The target was a DUF721 domain-containing protein from Aquabacterium sp.

Target sequence: MSRPKPSVPDALPVRDALGRSDVLQHLQRRLREAAELLSVARDVLPGELGAQVSSGTLDETGWTLLARSSAAAAKLRQCLPRIEEALARRGRQVNAIKVRVQSAYRP

Starting nanobody, numbered sequentially along the chain: QVQLQESGGGLVQAGGSLRLSCAASGTILSRYTTGWYRQAPGKEREFVATILTNGKTYYADSVKGRFTISRDNAKNTVYLQMNSLKPEDTAVYYCAVALAGRGGYYTGWEYWGQGTQVTVSS

Here is the predicted structure of the unmutated complex.
């Protein structure tokens, strides 16, 4: 996932262009929805674990949660039923919750 | 357009039972999450029970063991069987549906019924 970078801003039309782009509006909606799901998950996670978890992709195949370590990922997997229940109480359902370790290896 | 109609409310004595129904038109309930909420006078609307598309169910702690949510796909109806009713269960009960597909499974409760009154007397 990448964010648009400012390259050559034209100050007056930049905001209007972003507001008119269907692609950017859909991305902004998905980011907001993922943040809302993460907030729900953190409400039922132990506080130290919640600080080690962030949201990855959210799409029709599921929702990815990123853990900062393998130990955090293992604890998070044990909490998935509680997260699913918390989502369900708010009328939210995802096809799957996928747990991945956050730090991407780079050569 | 999706419309939800609750029925089955009424006056019942403590310890009694009621079965609420949520019938849907404009959608097929088995394709969506359906839930029950309730609101007592002066209180915020609170979660009661939900049934997911895969059939999993969840309940508020205050109703576990007494209430059962179920779905009859042939009738396109979701039920809330309420047993061992207490005066604290007195509330307007609402069904709600969470639609997926128009931006994903993430939208939350989108459609609500108008509610049915349940009154439990001592």
């Amino acid at each position: 996932m990448s964010r648009p970078k400012p390259s050559v801003p034209d100050a007056l039309p930049v905001r209007d262009a972003l507001g008119r782009s269907d692609v950017l509006q859909h991305l902004q909606r998905r980011l907001r929805e993922a943040a809302e799901l993460l907030s729900v998950a953190r409400d039922v996670l132990p506080g130290e674990l919640g600080a080690q978890v962030s949201s990855g992709t959210l799409d029709e195949t599921g929702w990815t949660l990123l853990a900062r370590s393998s130990a955090a990922a293992a604890k998070l997997r044990q909490c998935l039923p509680r997260i699913e229940e918390a989502l369900a109480r708010r009328g939210r359902q995802v096809n799957a919750i996928k747990v991945r370790v956050q730090s991407a290896y780079r050569p | 357009q999706v419309q939800l109609q609750e029925s089955g409310g009424g006056l019942v004595q403590a310890g009694g039972s009621l079965r609420l129904s949520c019938a849907a038109s404009g959608t097929i309930l088995s394709r969506y999450t359906t839930g029950w909420y309730r609101q007592a006078p002066g209180k915020e609307r609170e979660f009661v029970a939900t049934i997911l598309t895969n059939g999993k169910t969840y309940y508020a702690d205050s109703v576990k063991g007494r209430f059962t949510i179920s779905r009859d796909n042939a009738k396109n109806t979701v039920y809330l069987q309420m047993n061992s009713l207490k005066p604290e269960d007195t509330a307007v009960y609402y069904c709600a549906v969470a639609l997926a597909g128009r931006g994903g499974y993430y939208t939350g409760w989108e459609y609500w019924g108008q509610g049915t009154q349940v009154t439990v007397s001592s």

All structures and outcomes here are computed predictions, and none has been checked by experiment.

## Mutant 1

Changing tyrosine 58 to valine, arginine 102 to tyrosine and tyrosine 105 to phenylalanine was predicted to be deleterious relative to the starting nanobody. In CDR2, Val58 still lay against target Glu85 and Ala88. In CDR3, Tyr102 replaced a like-charge encounter with target Arg29 by a hydrogen bond to Arg30, while Phe105 left target Val94 for Glu33. Removing a repulsion should help, so the cost may have come from the other edits.

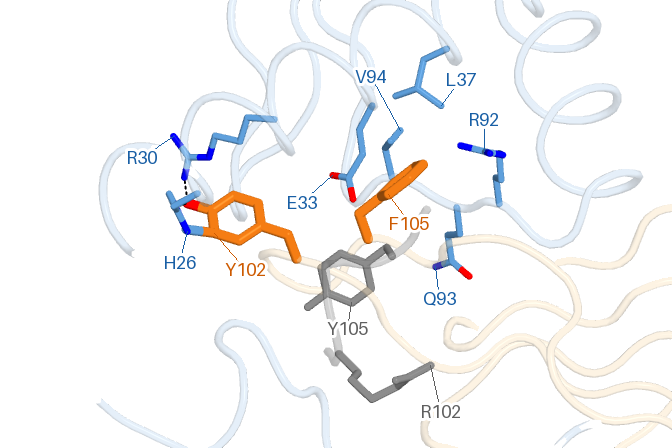
Tyrosine 105 to phenylalanine and arginine 102 to tyrosine near target Arg30, Glu33 and Val94, with the old binder overlaid on the new pose (old side chains gray, new orange, target blue). Throughout, dashed lines are the polar contacts of just the one model drawn; only those that persist from model to model count as bonds in the text.

## Mutant 2

With arginine 102 to proline, tyrosine 106 to serine and threonine 107 to valine, the nanobody was expected to be a stronger binder. Pro102 removed the positive charge near target Arg29. Where Tyr106 had only grazed the target, Ser106 hydrogen-bonded to the backbone of Gly91 and Gln93. Val107, replacing another marginal contact, packed against target Glu33 and bonded to Arg92 through its backbone, and the binder's Tyr105 reached target Asp59.

A small polar side chain probably let CDR3 lie closer to the target's loop, though no edit could be credited alone. This became the working design.

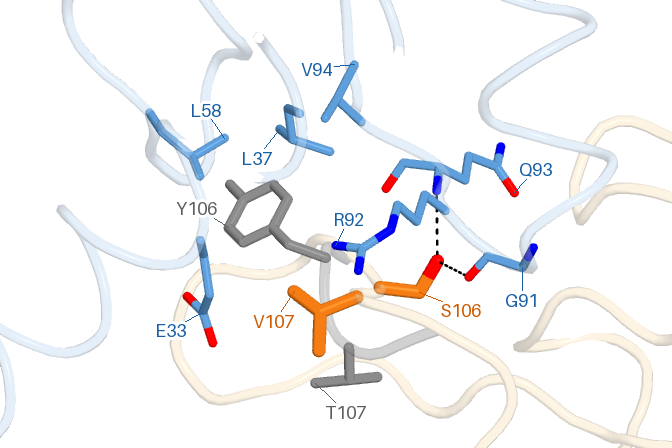
Tyrosine 106 to serine and threonine 107 to valine beside target Glu33, Gly91, Arg92 and Gln93.

## Mutant 3

The calculation strongly disfavored threonine 53 to serine combined with glycine 108 to tryptophan. Ser53 barely reached target Gln93, to which Thr53 had hydrogen-bonded. Trp108 lay against target Glu36 and Arg92 but gave up glycine's backbone bond with Gly91. The binder's Tyr105, Ser106 and Val107 also lost contacts, suggesting that the large ring pried CDR3 out of place.

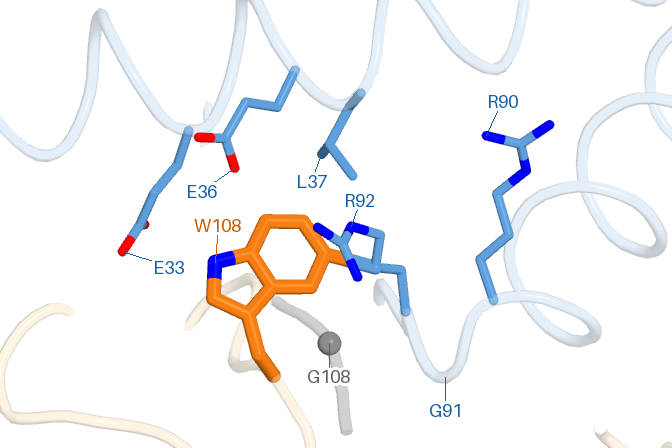
Glycine 108 to tryptophan near target Glu36, Gly91 and Arg92.

## Mutant 4

Lysine 56 to leucine plus tryptophan 109 to glutamine was expected to reduce affinity sharply, and no reliable binding pose emerged. Lys56 had formed a salt bridge with target Glu84, while Trp109 had bonded to the backbone of target Arg89 and covered Arg90 and Gly91. Leucine has no charge and glutamine no broad flat face, so either loss could have mattered.

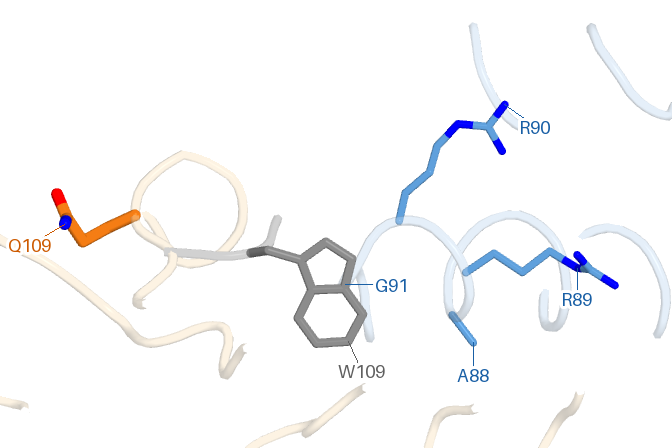
Tryptophan 109 to glutamine, overlaid on the earlier pose beside target Arg89, Arg90 and Gly91.

## Mutant 5

Tyrosine 59 to phenylalanine, glycine 104 to glutamine and tyrosine 105 to isoleucine gave a predicted weaker binder. Phe59 kept its backbone bond to target Arg89, and Gln104 found no lasting partner. Tyr105 had hydrogen-bonded to target Glu33 and packed against Glu33, Leu58, Asp59 and Val94, whereas the shorter, nonpolar Ile105 held only Leu58 and Asp59. Backbone bonds from the binder's Gly103 and Val107 disappeared too, consistent with a loosened CDR3.

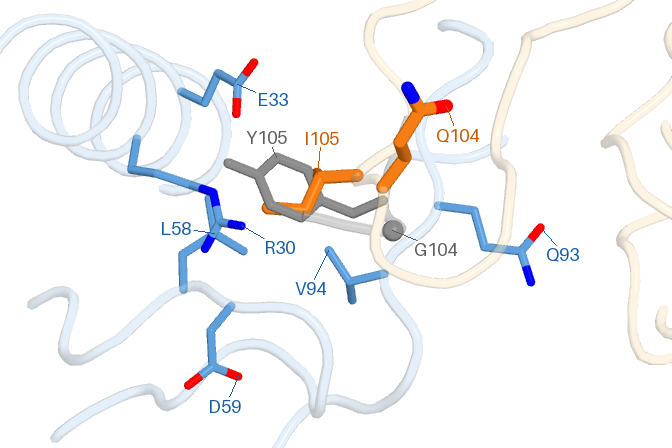
Tyrosine 105 to isoleucine and glycine 104 to glutamine near target Glu33, Leu58 and Asp59.

## Mutant 6

Together, threonine 53 to serine, proline 102 to asparagine and glycine 103 to histidine were predicted to be deleterious. Ser53 still bonded to target Gln93, though no longer through its backbone. Asn102 lost proline's faint touch on target Glu60, and His103 preserved the backbone bond to it. These small differences explained little, though proline's rigidity may have helped shape the loop.

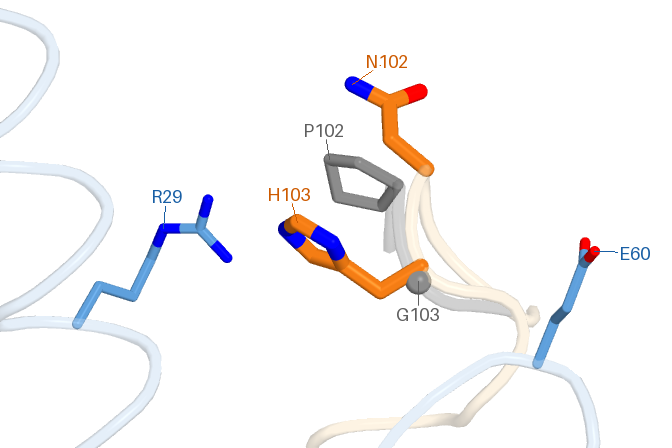
Glycine 103 to histidine and proline 102 to asparagine near target Arg29 and Glu60.

## Mutant 7

The mutant carrying threonine 50 to lysine, glycine 104 to aspartate and tyrosine 105 to phenylalanine was expected to be a much weaker binder. It could not be placed confidently on the target, so any explanation rested on the old contacts. Thr50 had sat against target Ala88, where a long, charged lysine might not fit. Asp104 added negative charge to a loop lying near target Asp59 and Glu60, and Phe105 lacked the hydroxyl for bonding to target Glu33.

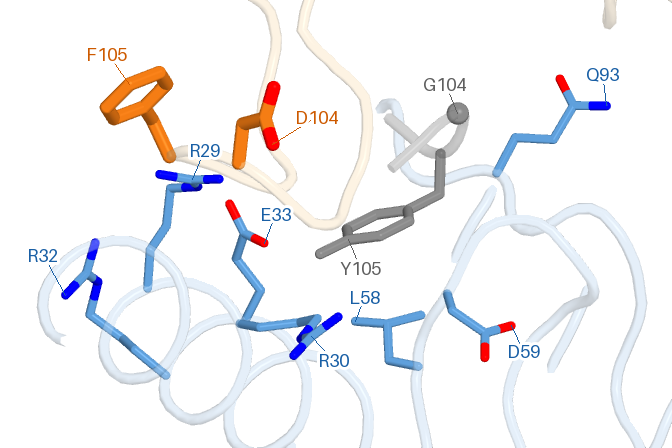
Tyrosine 105 to phenylalanine and glycine 104 to aspartate, overlaid on the earlier pose near target Glu33, Leu58 and Asp59.

## Mutant 8

Pairing glycine 103 to lysine with tyrosine 105 to phenylalanine was disfavored by the calculation. Lys103 lost the backbone bond with target Glu60 and formed no salt bridge in return, despite its complementary charge. Phe105 stayed against target Glu33 and Leu58, but without the hydrogen bond or the packing on Asp59 and Val94.

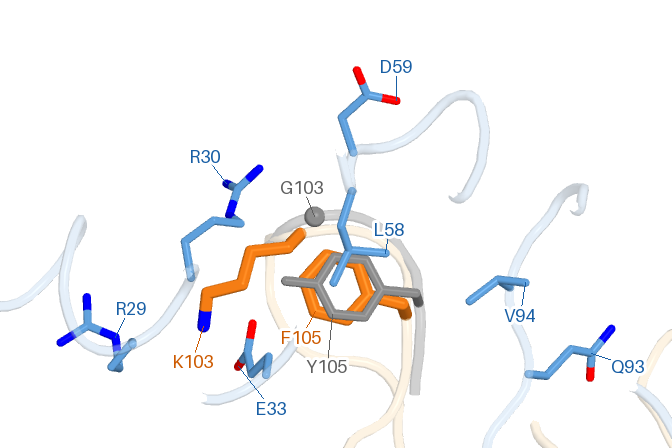
Tyrosine 105 to phenylalanine and glycine 103 to lysine near target Arg30, Glu33 and Leu58.

## Mutant 9

Leucine 52 to alanine, alongside tyrosine 105 to phenylalanine, was expected to reduce affinity greatly. Leu52 had rested against target Gln93, which alanine seemed too short to reach, and Phe105 retained only target Leu58 and Val94. The pose shifted, taking the binder's Thr50 off target Ala88 and bringing its Tyr58 against target Glu84. Leucine's bulk may have helped seat CDR2.

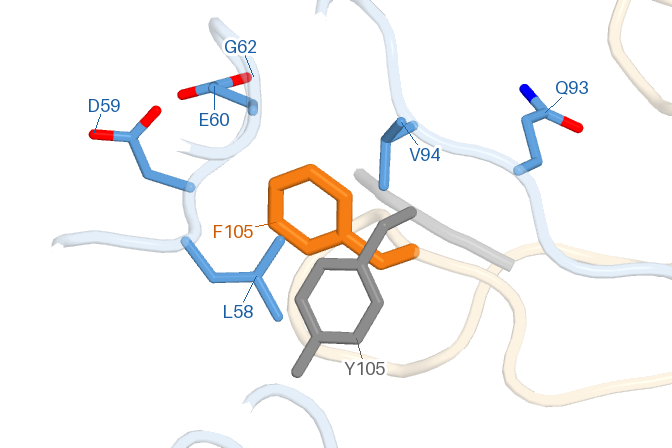
Tyrosine 105 to phenylalanine near target Leu58 and Val94, with the old binder overlaid on the new pose.

## Mutant 10

A weaker binder was predicted for tyrosine 58 to valine, proline 102 to lysine and tyrosine 105 to phenylalanine. Val58 and Phe105 kept their predecessors' packing partners, although the hydrogen bond to target Glu33 was gone. Lys102 reached target His26, while the binder's Gly103 and Ser106 lost bonds to the target backbone. The new packing apparently did not make up for the missing hydrogen bonds.

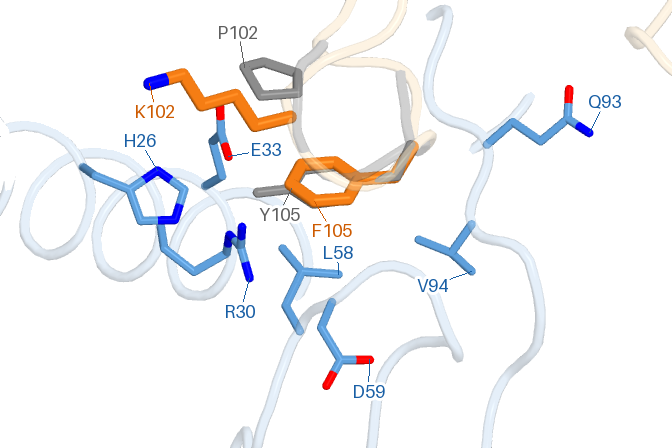
Tyrosine 105 to phenylalanine and proline 102 to lysine near target His26, Glu33 and Leu58.

## Mutant 11

Serine 106 to isoleucine with glycine 108 to threonine was predicted to be highly deleterious, leaving no dependable pose. Both original residues had bonded to the backbone of the target's loop, at Gly91 and, for Ser106, also Gln93. Isoleucine has no hydroxyl, and both replacements branch next to the main chain, which could have obstructed so close an approach.

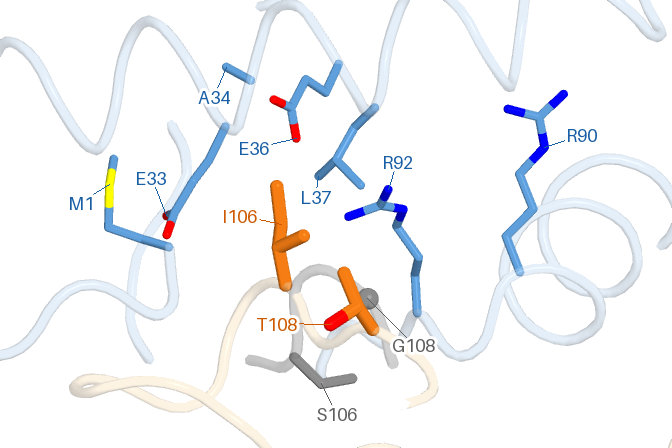
Serine 106 to isoleucine and glycine 108 to threonine, shown with target Glu33, Arg90 and Arg92.

## Mutant 12

Tyrosine 32 to serine and threonine 53 to serine were together expected to enhance affinity, and this mutant became the working design. Neither residue at position 32, in CDR1, had a lasting target contact, and Ser53 reproduced threonine's backbone and side-chain bonds to target Gln93. The contacts therefore did not explain the gain. Ser53 had also appeared in mutants 3 and 6, so its accompanying edits evidently mattered.

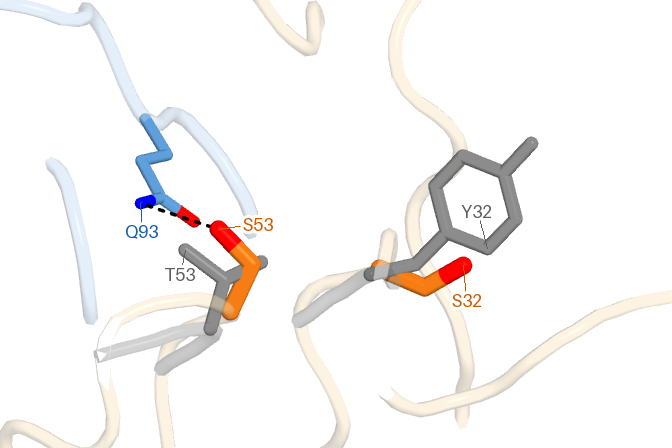
Threonine 53 to serine and tyrosine 32 to serine, shown with target Gln93.

## Mutant 13

The calculation heavily disfavored threonine 33 to phenylalanine plus tyrosine 105 to valine. The binder's Phe33 packed along target Gly91 to Gln93 but could not replace threonine's hydrogen bond to Gln93, and Val105 held only target Leu58. Although Ser106 gained a backbone bond to target Arg92, Ser53 and Tyr59 lost their bonds to target Gln93 and Arg89, respectively. The ring may have crowded a site better suited to polar groups.

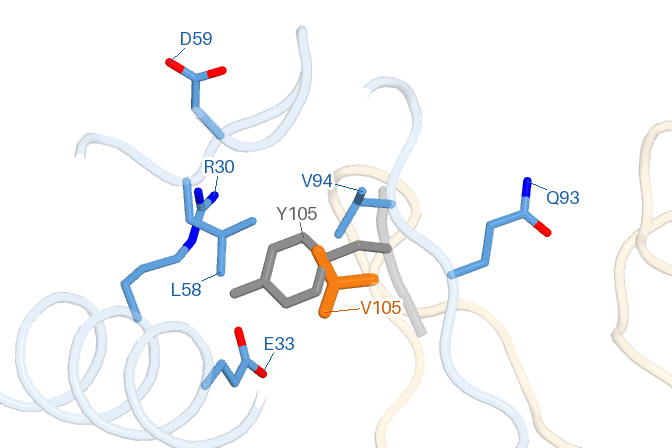
Tyrosine 105 to valine near target Glu33, Leu58 and Val94.

## Mutant 14

With tyrosine 58 to lysine and proline 102 to valine, a far weaker binder was expected, and the pose was too uncertain to interpret. Tyr58 had lain on the target helix at Glu85 and Ala88, while Pro102 had only brushed target Arg29. Lysine might seem suited to the nearby glutamates, but a flexible, charged chain was probably a poor substitute for that packing.

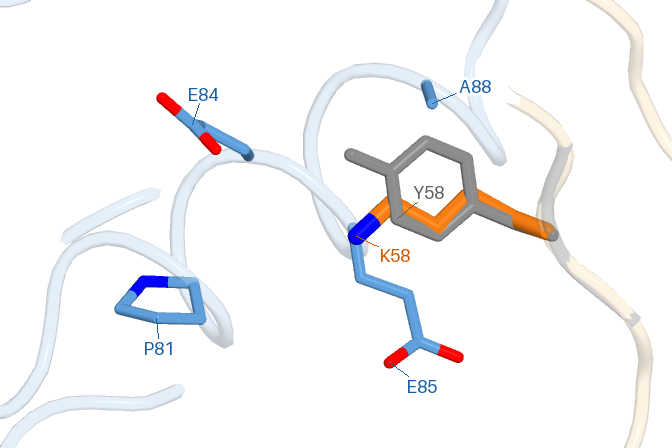
Tyrosine 58 to lysine, overlaid on the earlier pose beside target Glu84, Glu85 and Ala88.

## Mutant 15

Glycine 103 to leucine, tyrosine 105 to arginine and valine 107 to isoleucine were predicted to be deleterious in combination. Arg105 made a salt bridge with target Glu33 and kept Leu58 and Val94. However, Leu103 lost the backbone bond with target Glu60, and Ile107 lost both the packing on target Glu33 and the bond to Arg92. The added bulk may have cost more than the charge pair returned.

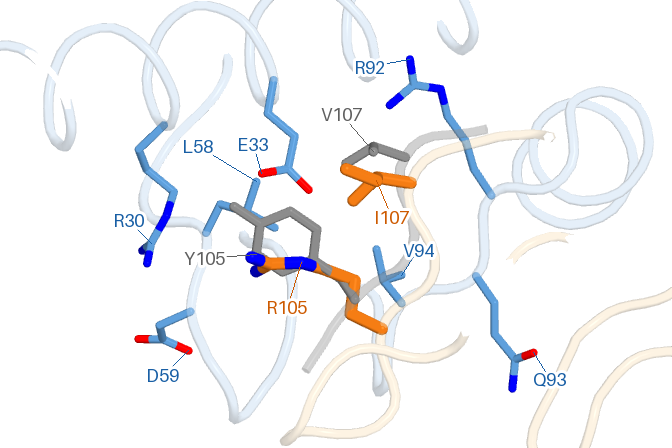
Tyrosine 105 to arginine and valine 107 to isoleucine near target Glu33, Leu58 and Arg92.

## Mutant 16

A large reduction in affinity was expected from tyrosine 58 to arginine with glycine 108 to histidine. No trustworthy pose was found. The edits put a charge where Tyr58 had covered target Glu85 and Ala88, and a ring where Gly108 had met the backbone of target Gly91. Both echoed earlier losing mutants, and their effects could not be separated.

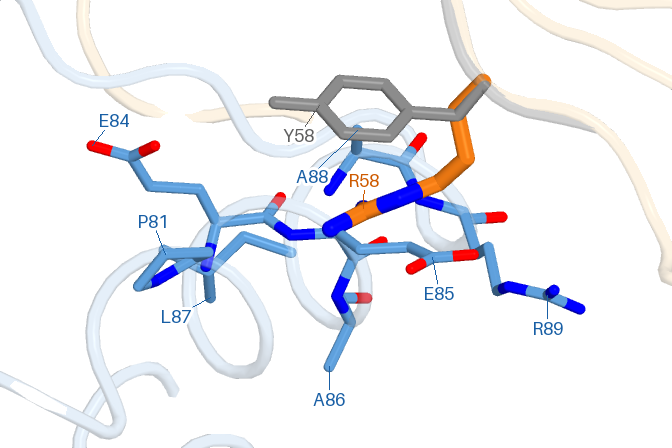
Tyrosine 58 to arginine, overlaid on the earlier pose beside target Glu84, Glu85 and Ala88.

## Mutant 17

Serine 106 to tryptophan and glycine 108 to serine made a pair that the calculation disfavored. Trp106 packed against target Gln93 and kept the main-chain bond to it, but serine's side-chain bonds were lost. Ser108 only skimmed target Gly91, without glycine's backbone bond, suggesting that even a small side chain fitted poorly there.

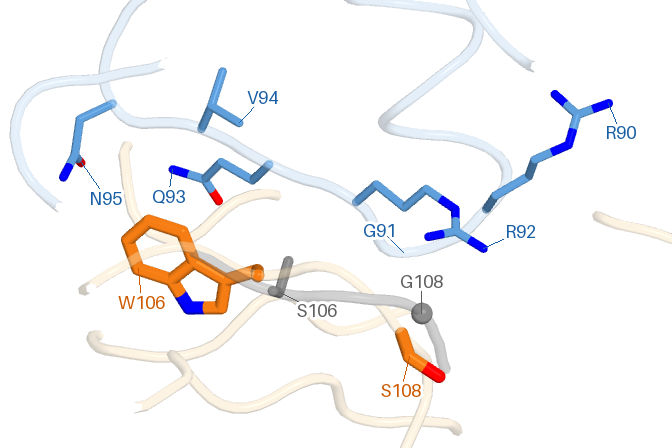
Serine 106 to tryptophan and glycine 108 to serine along target Gly91, Arg92 and Gln93.

## Mutant 18

Combining threonine 33 to glutamine with alanine 100 to leucine yielded a predicted stronger binder. The binder's Gln33 exchanged threonine's bond to target Gln93 for bonds to the backbone of Ala88 and Arg92, and packed against Gly91. Leu100 rested on target Gln93, where alanine had made no stable contact. Both longer side chains plausibly filled spare room, with glutamine's amide satisfying backbone groups in a way phenylalanine could not. Both edits entered the working design.

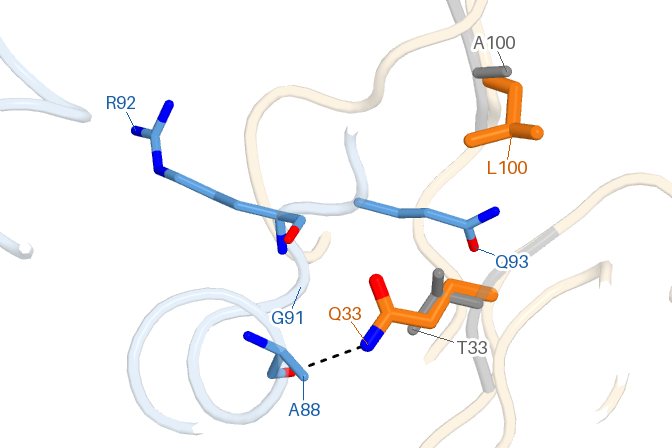
Threonine 33 to glutamine and alanine 100 to leucine near target Ala88, Gly91, Arg92 and Gln93.

## Mutant 19

Tyrosine 58 to phenylalanine with tyrosine 105 to serine was expected to reduce affinity. Phe58 kept its place on the target helix and added Glu84. Ser105 lost target Glu33 and only grazed Leu58, Gln93 and Val94. The binder's Gln33, Lys56 and Ser106 gained contacts while Val107 lost its backbone bond. The missing ring at 105 seemed the likeliest cost, since a hydroxyl on so short a side chain lacks tyrosine's reach.

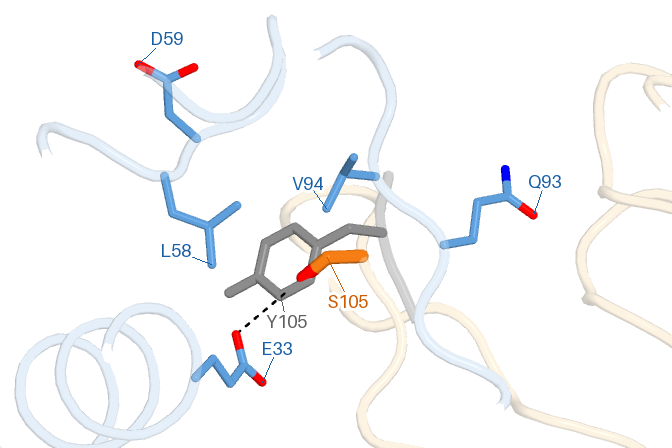
Tyrosine 105 to serine near target Glu33, Leu58 and Val94.

## What the predictions favored

The best design was mutant 18, which carried the edits of mutants 2, 12 and 18. It had a confidently modelled interface and was expected to be a much stronger binder than the starting nanobody.

Final sequence: QVQLQESGGGLVQAGGSLRLSCAASGTILSRSQTGWYRQAPGKEREFVATILSNGKTYYADSVKGRFTISRDNAKNTVYLQMNSLKPEDTAVYYCAVALLGPGGYSVGWEYWGQGTQVTVSS

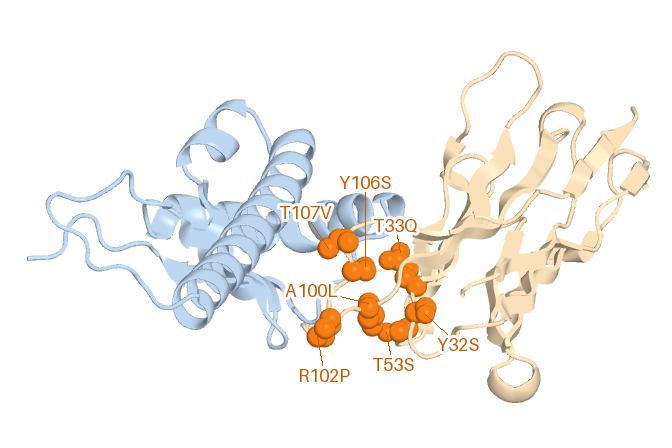
The final complex, with the target pale blue, the binder pale orange and side chains that differ from the start as orange spheres.

The predictions favored a close fit to target Ala88 through Val94, with much of the hydrogen bonding directed at its backbone. On the binder, that meant a long polar side chain at 33, a small hydroxyl-bearing one at 106 and no side chain at 108. Leu52 and Leu100 supplied packing around target Gln93, with Ser53 bonding to it. Along the target helix, the favored designs kept aromatic Tyr37, Phe47 and Trp109 at Arg89, compact Thr50 and the Tyr58 ring at Ala88, and positive Lys56 opposite Glu84.

In CDR3, the calculation also preferred Pro102, Gly103, Val107 and Tyr105, whose ring and hydroxyl together linked target Glu33 with Leu58, Asp59 and Val94. The changes to avoid were added bulk at binder positions 103, 104 and 106 to 108, positive charge at 50, 58 or 102, phenylalanine at 33, and replacement of Leu52, Tyr105 or Trp109. Every edit was made alongside others, so these preferences remained inferences from combinations.